Interviewer: The target is an aspartyl protease from Adonisia turfae: MAKDSTVAVATAPVAATATGVARVPIIQRRGGTPVIAVNFNGRRYPMILDTGASHTHITRAMANDLGINVVGQASVATASNSRAVVDVGYVESISVGNITHRNLPVSIGDAVPIGLLGNDVYKNFDVILQVNSVEFRPR

The starting nanobody, numbered sequentially along its chain, is: EVQLQASGGGLVQAGGSLRLSCAASRSIRDLNTMGWYRQAPGKQRELVASIASDGMEIYPDSVKGRFAISRDNAENTVYLQMNSLKPEDTAVYYCNTRDDDGNDFWGQGTQVTVSS

Predicted complex (target, then binder):
């Protein structure tokens, strides 16, 4: 099954093909980097697909909206600071395309204006960038 | 299914150190997180340290600066180095892992007792 070449409404999951590949619409680009809709606890958020990020990062506003409790802190490298201390919390559910994680630890901070979707979510998938979509292919 | 084998507990005087080990039955590279929790009598189990698959280390304020978590992917083992131990650290320590589906797997506890 294939979607047409235009960006689909991001309120519905992208159907997988017979090979288990899921195609997720790109809803915008920030500096050339794709932004896709990701479900956190059933709510949709725009997330930068950042292949250089090892862990998923959400904004303080997202954490507050989702009711995420801080459980501790971590020291992380950032583009604007070689090291920053960030709060960490657990997200009950994260899903995008055919990928689902539960109880994933995420960093919380305001270094970026929207969240970064990191390799921790798609580590078991090949990520293929297309003109209007991203494909997640199981490895 | 992951089986976890925790070891390294014991009795130690305040100010002393212990190192806990947690060996996993399969590759820890594929697990979402591994970590240590503790439970003192009459209290709820609480996080002590966690290490995510990307190596991010998470500590609550109560142990930050005193405890250090690490992992050895070749040995499928996670360690907790506990320094500057206090009587308040007395508890049963459990190692834990969480897979990508959010399922928790727990090891048998190991007793840590810190005397004054």
């Amino acid at each position: 099954m294939a979607k047409d070449s235009t960006v689909a409404v991001a309120t519905a999951p992208v159907a997988a093909t017979a090979t288990g590949v899921a195609r997720v619409p790109i809803i915008q680009r920030r500096g050339g980097t794709p932004v896709i809709a990701v479900n956190f606890n059933g709510r949709r958020y725009p997330m930068i697909l950042d292949t250089g990020a090892s862990h998923t990062h959400i904004t303080r506003a997202m954490a507050n909206d989702l009711g995420i409790n801080v459980v501790g802190q971590a020291s992380v490298a950032t583009a604007s600071n070689s090291r920053a201390v960030v709060d960490v919390g657990y997200v009950e559910s994260i899903s995008v395309g055919n990928i689902t994680h539960r109880n994933l630890p995420v960093s919380i901070g305001d270094a970026v204006p929207i969240g970064l979707l990191g390799n921790d979510v798609y580590k078991n998938f090949d990520v293929i960038l297309q003109v209007n979509s991203v494909e997640f292919r199981p490895r | 299914e992951v089986q976890l084998q925790a070891s390294g507990g014991g009795l130690v005087q305040a100010g002393g150190s212990l190192r806990l080990s947690c060996a996993a039955s399969r590759s820890i590279r594929d697990l979402n997180t591994m970590g240590w929790y503790r439970q003192a009598p009459g209290k709820q189990r609480e996080l002590v340290a966690s290490i995510a698959s990307d190596g991010m280390e998470i500590y609550p304020d109560s142990v930050k600066g005193r405890f250090a978590i690490s992992r050895d992917n070749a040995e499928n083992t996670v360690y907790l180095q506990m320094n500057s131990l206090k009587p308040e650290d007395t508890a049963v320590y459990y190692c834990n892992t969480r897979d990508d589906d959010g399922n928790d797997f727990w090891g048998q506890g190991t007793q840590v007792t810190v005397s004054s």

Designer: All the structures and binding effects we discuss are computed, and none has been measured.

Interviewer: What does D54S, in the binder's CDR2, do?

Designer: It is predicted to boost binding greatly, and becomes the template. The binder's Asp54 lay against the target's Ser54 and hydrogen bonded to its His55. Serine gives up that bond but nestles against both loop residues, while the binder's Met56 gains contact with the target's Pro105. A small, neutral side chain probably lets CDR2 settle better.

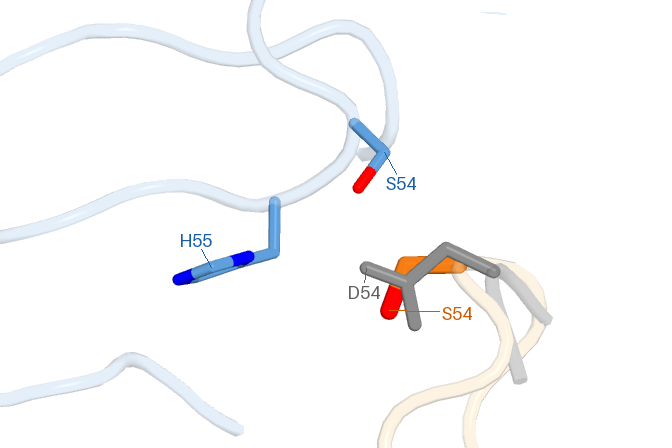
D54S beside the target's Ser54 and His55, with the old side chain gray, the new one orange and target residues blue. Dashes in these pictures mark polar contacts in a single prediction; only those that persist from model to model count as bonds in the text.

Interviewer: And S54H at the same position?

Designer: That is a poorer predicted binder, so serine stays. Histidine keeps both neighbors and extends to the target's Asp120, but the binder's Met56 loses Pro105. The bulkier ring may nudge CDR2 out of place.

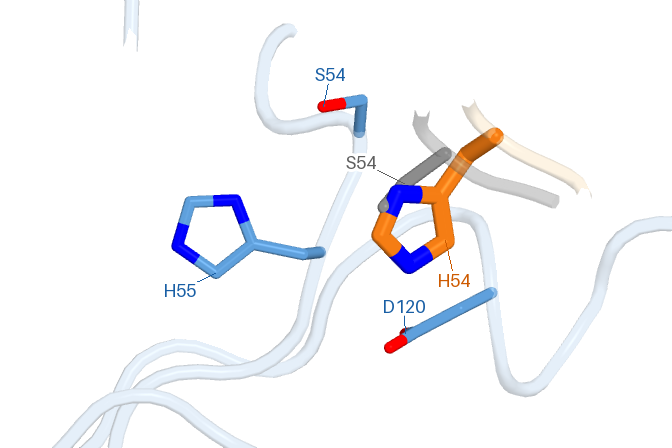
S54H with the target's Ser54, His55 and Asp120.

Interviewer: How about R98N, in CDR3?

Designer: It is predicted to stabilize the complex, and we carry it forward. Arginine rested against the target's Asn103, whereas asparagine only grazes that residue and Arg102. The gains lie elsewhere: the binder's Asn32 hydrogen bonds to the backbone of Arg102, and its Leu47 meets the target's Val71. Removing a long, positive side chain near a target arginine may allow a closer approach.

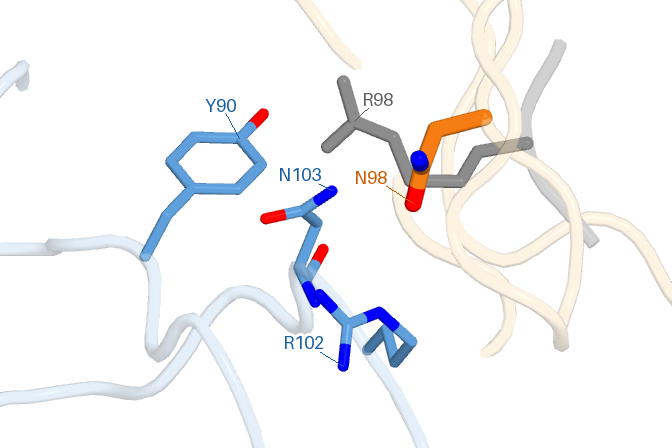
R98N with the target's Tyr90, Arg102 and Asn103.

Interviewer: What happens with L31F, in CDR1?

Designer: Predicted binding is essentially unchanged, and the template keeps leucine. It had no lasting contact with the target, and phenylalanine merely brushes the target's Lys123. A new hydrogen bond from the binder's Asp100 to the target's His101 brings no evident benefit.

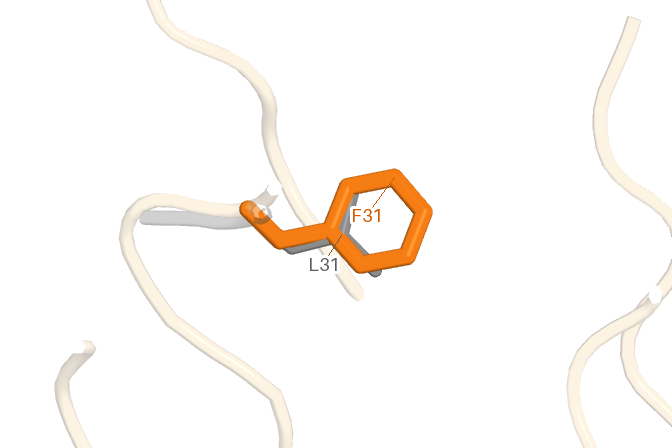
L31F, with no target residue near enough to be drawn.

Interviewer: What about I58Q, in CDR2?

Designer: The variant is predicted to bind far more weakly, and is dropped. Isoleucine lies against the target's Gly72, Val88 and Pro105, a nonpolar patch on its strands. With glutamine, no reliable binding arrangement emerges, so I can't describe new contacts. A polar amide is probably a poor cover for that surface.

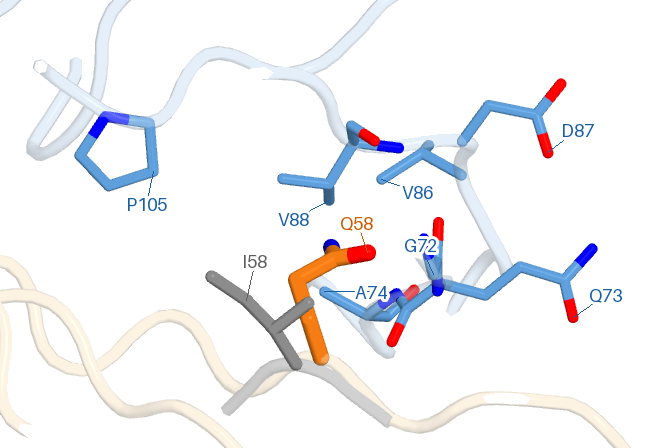
I58Q laid onto the template's pose, with target residues including Gly72, Val88 and Pro105.

Interviewer: How does R29D+S53N+D100V+D104K fare, spanning all three CDRs?

Designer: It is a better predicted binder and the new template. Arg29 had no persistent partner, while the backbone of Asp29 hydrogen bonds to the target's Lys123. Ser53 bonded to that lysine; Asn53 instead sits against the target's Asp120 and bonds to its backbone.

In CDR3, Asp100 had only faint contacts in the preceding template, whereas Val100 leans on the target's His101 and forms a backbone-to-backbone hydrogen bond with its Arg102. Position 104 goes from no regular contact to skimming the target's Asn103. The binder's Asn98 also gains a bond to the backbone of Asn103, though its Leu47 loses Val71. This variant alone can't tell us which replacement matters.

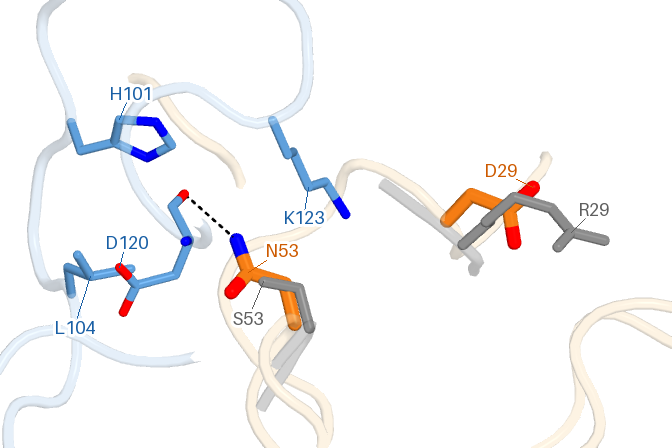
S53N and R29D with the target's His101, Leu104, Asp120 and Lys123.

Interviewer: And D29F+N53H+S54V+Y59L, across CDR1 and CDR2?

Designer: That set is predicted to destabilize the complex severely, so the template stands. In the template, these positions touch the target's Lys123, Asp120, His55 and Gln73 respectively, with Tyr59 pairing backbone to backbone. The variant can't be placed on the target with any certainty. Larger side chains at 53 and 54 might crowd the interface, but no single replacement can be blamed.

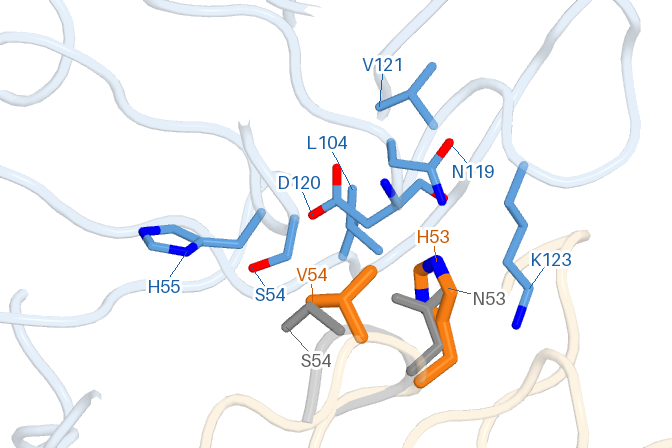
N53H and S54V laid onto the template's pose, with target residues including His55, Asp120 and Lys123.

Interviewer: What does A52P do in CDR2?

Designer: It is predicted to diminish binding, and alanine stays. Alanine just brushes the target's Pro105, and proline makes fuller contact, so the contacts don't explain the loss. Proline restricts the backbone and removes its amide hydrogen, which may distort the loop.

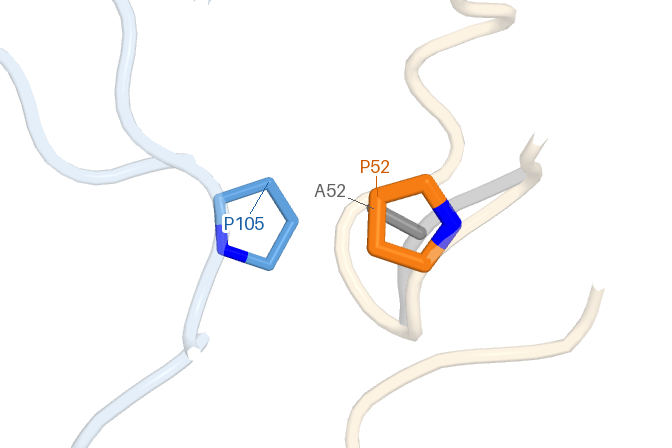
A52P beside the target's Pro105.

Interviewer: What about D29S, in CDR1?

Designer: It makes no real difference to predicted binding, and we keep aspartate. Both residues hydrogen bond to the target's Lys123 through their backbone, which suggests the negative charge isn't needed here.

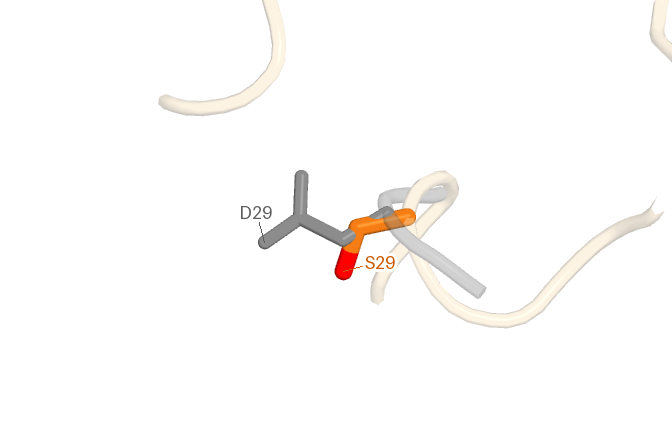
D29S, with no target residue within drawing range.

Interviewer: How does N32M+S50Q+N53F+E57H, in CDR1 and CDR2, compare?

Designer: It is predicted to bind more weakly and isn't adopted. Asn32 hydrogen bonded to the target's His101 and the backbone of Arg102, and touched Leu104. Methionine can't make those side-chain bonds and lies against His101, Asp120 and Lys123. Phe53 also meets Asp120 and Lys123, but lacks asparagine's bond to the Asp120 backbone. Gln50 keeps serine's bond to the target's Tyr90 and adds surface contact, while position 57 stays on the fringe.

Elsewhere, the binder's Ser54 gains a backbone bond to the target's Ser54, but its Asp29 and Asn98 lose their hydrogen bonds and its Ile58 loses the target's Gly72. Trading polar bonds for nonpolar bulk near charged residues may be the cost, though the effects can't be separated.

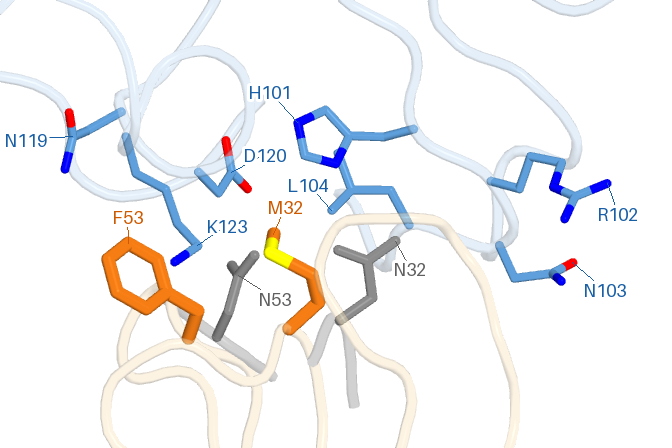
N32M and N53F with target residues including His101, Arg102, Asp120 and Lys123.

Interviewer: What if V100D restores the original CDR3 residue?

Designer: The result is a poorer predicted binder, so valine stays. Aspartate retains the backbone bond with the target's Arg102 but loses the contact with His101. The binder's Asp29 also loses its bond to Lys123, and its Asn53 no longer rests against Asp120. This isolates valine as useful in this template, probably because its nonpolar side chain fits against the histidine ring.

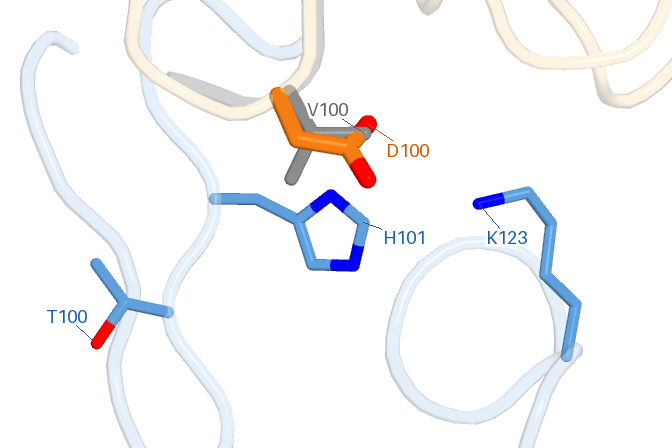
V100D with the target's Thr100, His101 and Lys123.

Interviewer: And M56T, in CDR2?

Designer: Predicted binding diminishes sharply, and the template keeps methionine. Its long, flexible side chain spans the target's His55, Ala74, Val76, Val88 and Pro105. The threonine variant yields no trustworthy model of the complex. Presumably a short, polar side chain can't fill that mostly hydrophobic site.

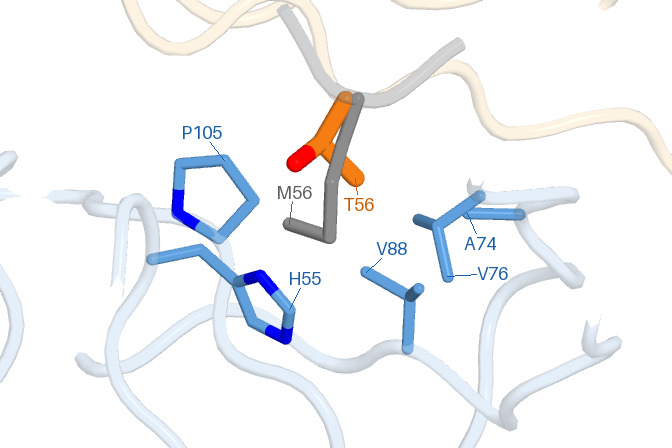
M56T laid onto the template's pose, with the target's His55, Ala74, Val76, Val88 and Pro105.

Interviewer: What comes of D101N, in CDR3?

Designer: The predicted complex is about as stable as before, so aspartate remains. Either residue only skims the target's Arg102, and the binder's Asn98 gains contact with the target's Asn103 to little effect. The acid apparently gains little from being near that arginine.

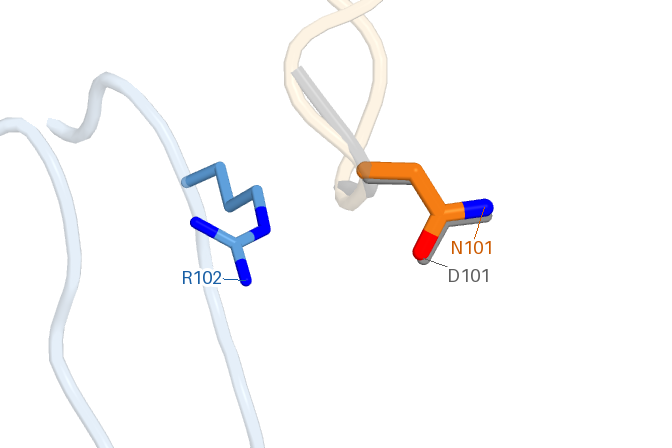
D101N beside the target's Arg102.

Interviewer: And G102H, next door?

Designer: It is predicted to destabilize the complex strongly, and is set aside. Glycine hardly touched the target's Arg102 and Asn103; histidine presses against the first and hydrogen bonds to the second. However, the binder's Asn32 loses contact with Leu104, its Asn53 no longer lies against Asp120, and its Asn98 loses the bond to Asn103's backbone. Glycine's small size or flexibility may be what lets all three loops seat together.

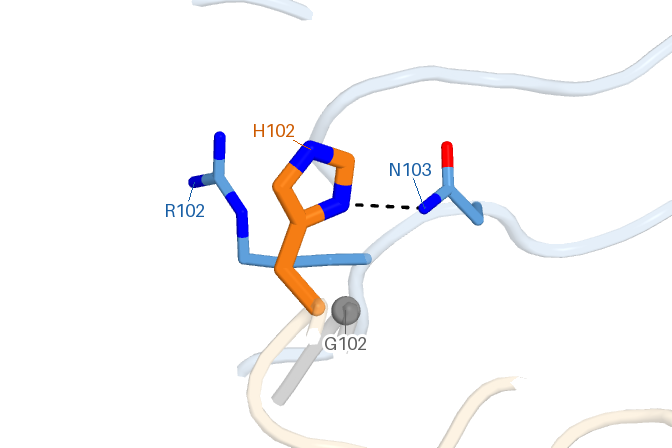
G102H with the target's Arg102 and Asn103.

Interviewer: What does T33D do in CDR1?

Designer: This variant is predicted to bind more tightly and takes over as the template. Threonine sat against the target's Tyr90 and Pro105. Aspartate keeps both contacts and adds a hydrogen bond to Tyr90, whose hydroxyl is a natural donor for a carboxylate. That bond plausibly explains the gain, and the binder's Leu47 also regains the target's Val71.

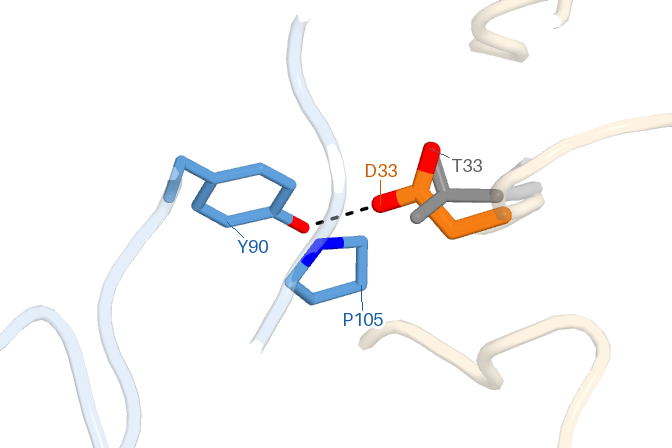
T33D with the target's Tyr90 and Pro105.

Interviewer: And D33I at that position?

Designer: It is a much poorer predicted binder, so aspartate stays. Isoleucine still touches the target's Tyr90 and Pro105, but the hydrogen bond is gone. Threonine lacked it too, so isoleucine may carry a further cost, perhaps from covering the tyrosine hydroxyl with purely nonpolar bulk.

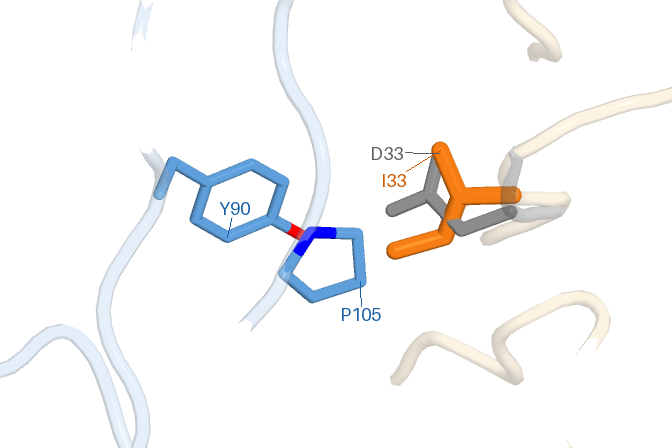
D33I with the target's Tyr90 and Pro105.

Interviewer: What about D29S+A52N+S54E+V100K, across the three CDRs?

Designer: Together they are predicted to diminish binding greatly, and the template is unchanged. Ser29 loses the backbone bond to the target's Lys123. Asn52, like alanine, makes only glancing contacts. Lys100 keeps the backbone bond with Arg102 but loses His101. Position 54 leaves the target's His55, as glutamate reaches Asp120, hydrogen bonds to Asn119 and forms a salt bridge with Lys123.

The binder's Ser50 and Asn53 gain hydrogen bonds too, but its Met56 loses the target's Val76 and Val106. The added polar contacts may not repay a looser hydrophobic fit, although I can't assign the loss to one replacement.

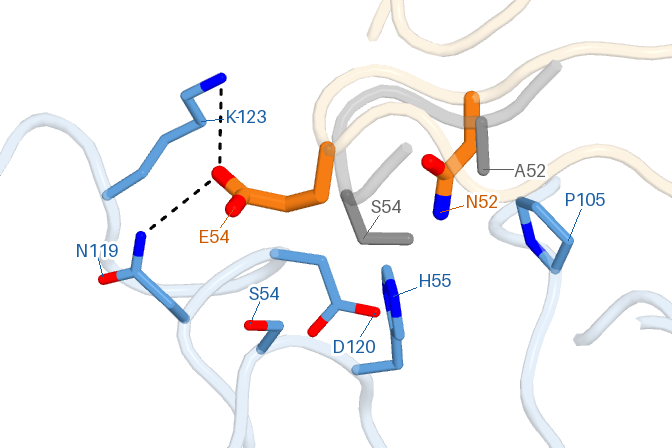
S54E and A52N with target residues including His55, Asn119, Asp120 and Lys123.

Interviewer: Which design comes out best overall?

Designer: The template carrying R29D+T33D+S53N+D54S+R98N+D100V+D104K. It is predicted to bind far more tightly than the starting nanobody, with a confidently modelled interface.

Its sequence is: EVQLQASGGGLVQAGGSLRLSCAASRSIDDLNDMGWYRQAPGKQRELVASIANSGMEIYPDSVKGRFAISRDNAENTVYLQMNSLKPEDTAVYYCNTNDVDGNKFWGQGTQVTVSS

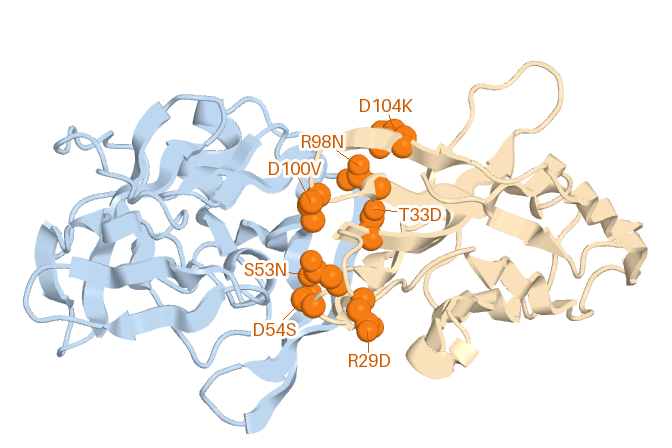
The whole final complex, with the target pale blue, the binder pale orange and side chains that differ from the start as orange spheres.

Interviewer: So what does this target want from a binder?

Designer: The predictions favor hydrophobic side chains at binder positions 56 and 58, with methionine and isoleucine covering the target's strands around Val88 and Pro105. Beside them, they favor aspartate at 33 to bond with the target's Tyr90, and a small, neutral serine at 54 against its His55. In CDR3, they prefer asparagine to arginine at 98, and valine to aspartate at 100, where the backbone pairs with the target's Arg102.

The binder's Asn32, Asn53, Leu47, Tyr59 and Lys64 supply further modelled contacts, though none was changed alone. Positions 29, 31 and 101 tolerate the single replacements tried.

The predictions disfavor polar replacements at 56 or 58, isoleucine at 33, proline at 52, and histidine in place of the small residues at 54 and 102. An extra contact seems worth little here when it disturbs the fit of the neighboring residues.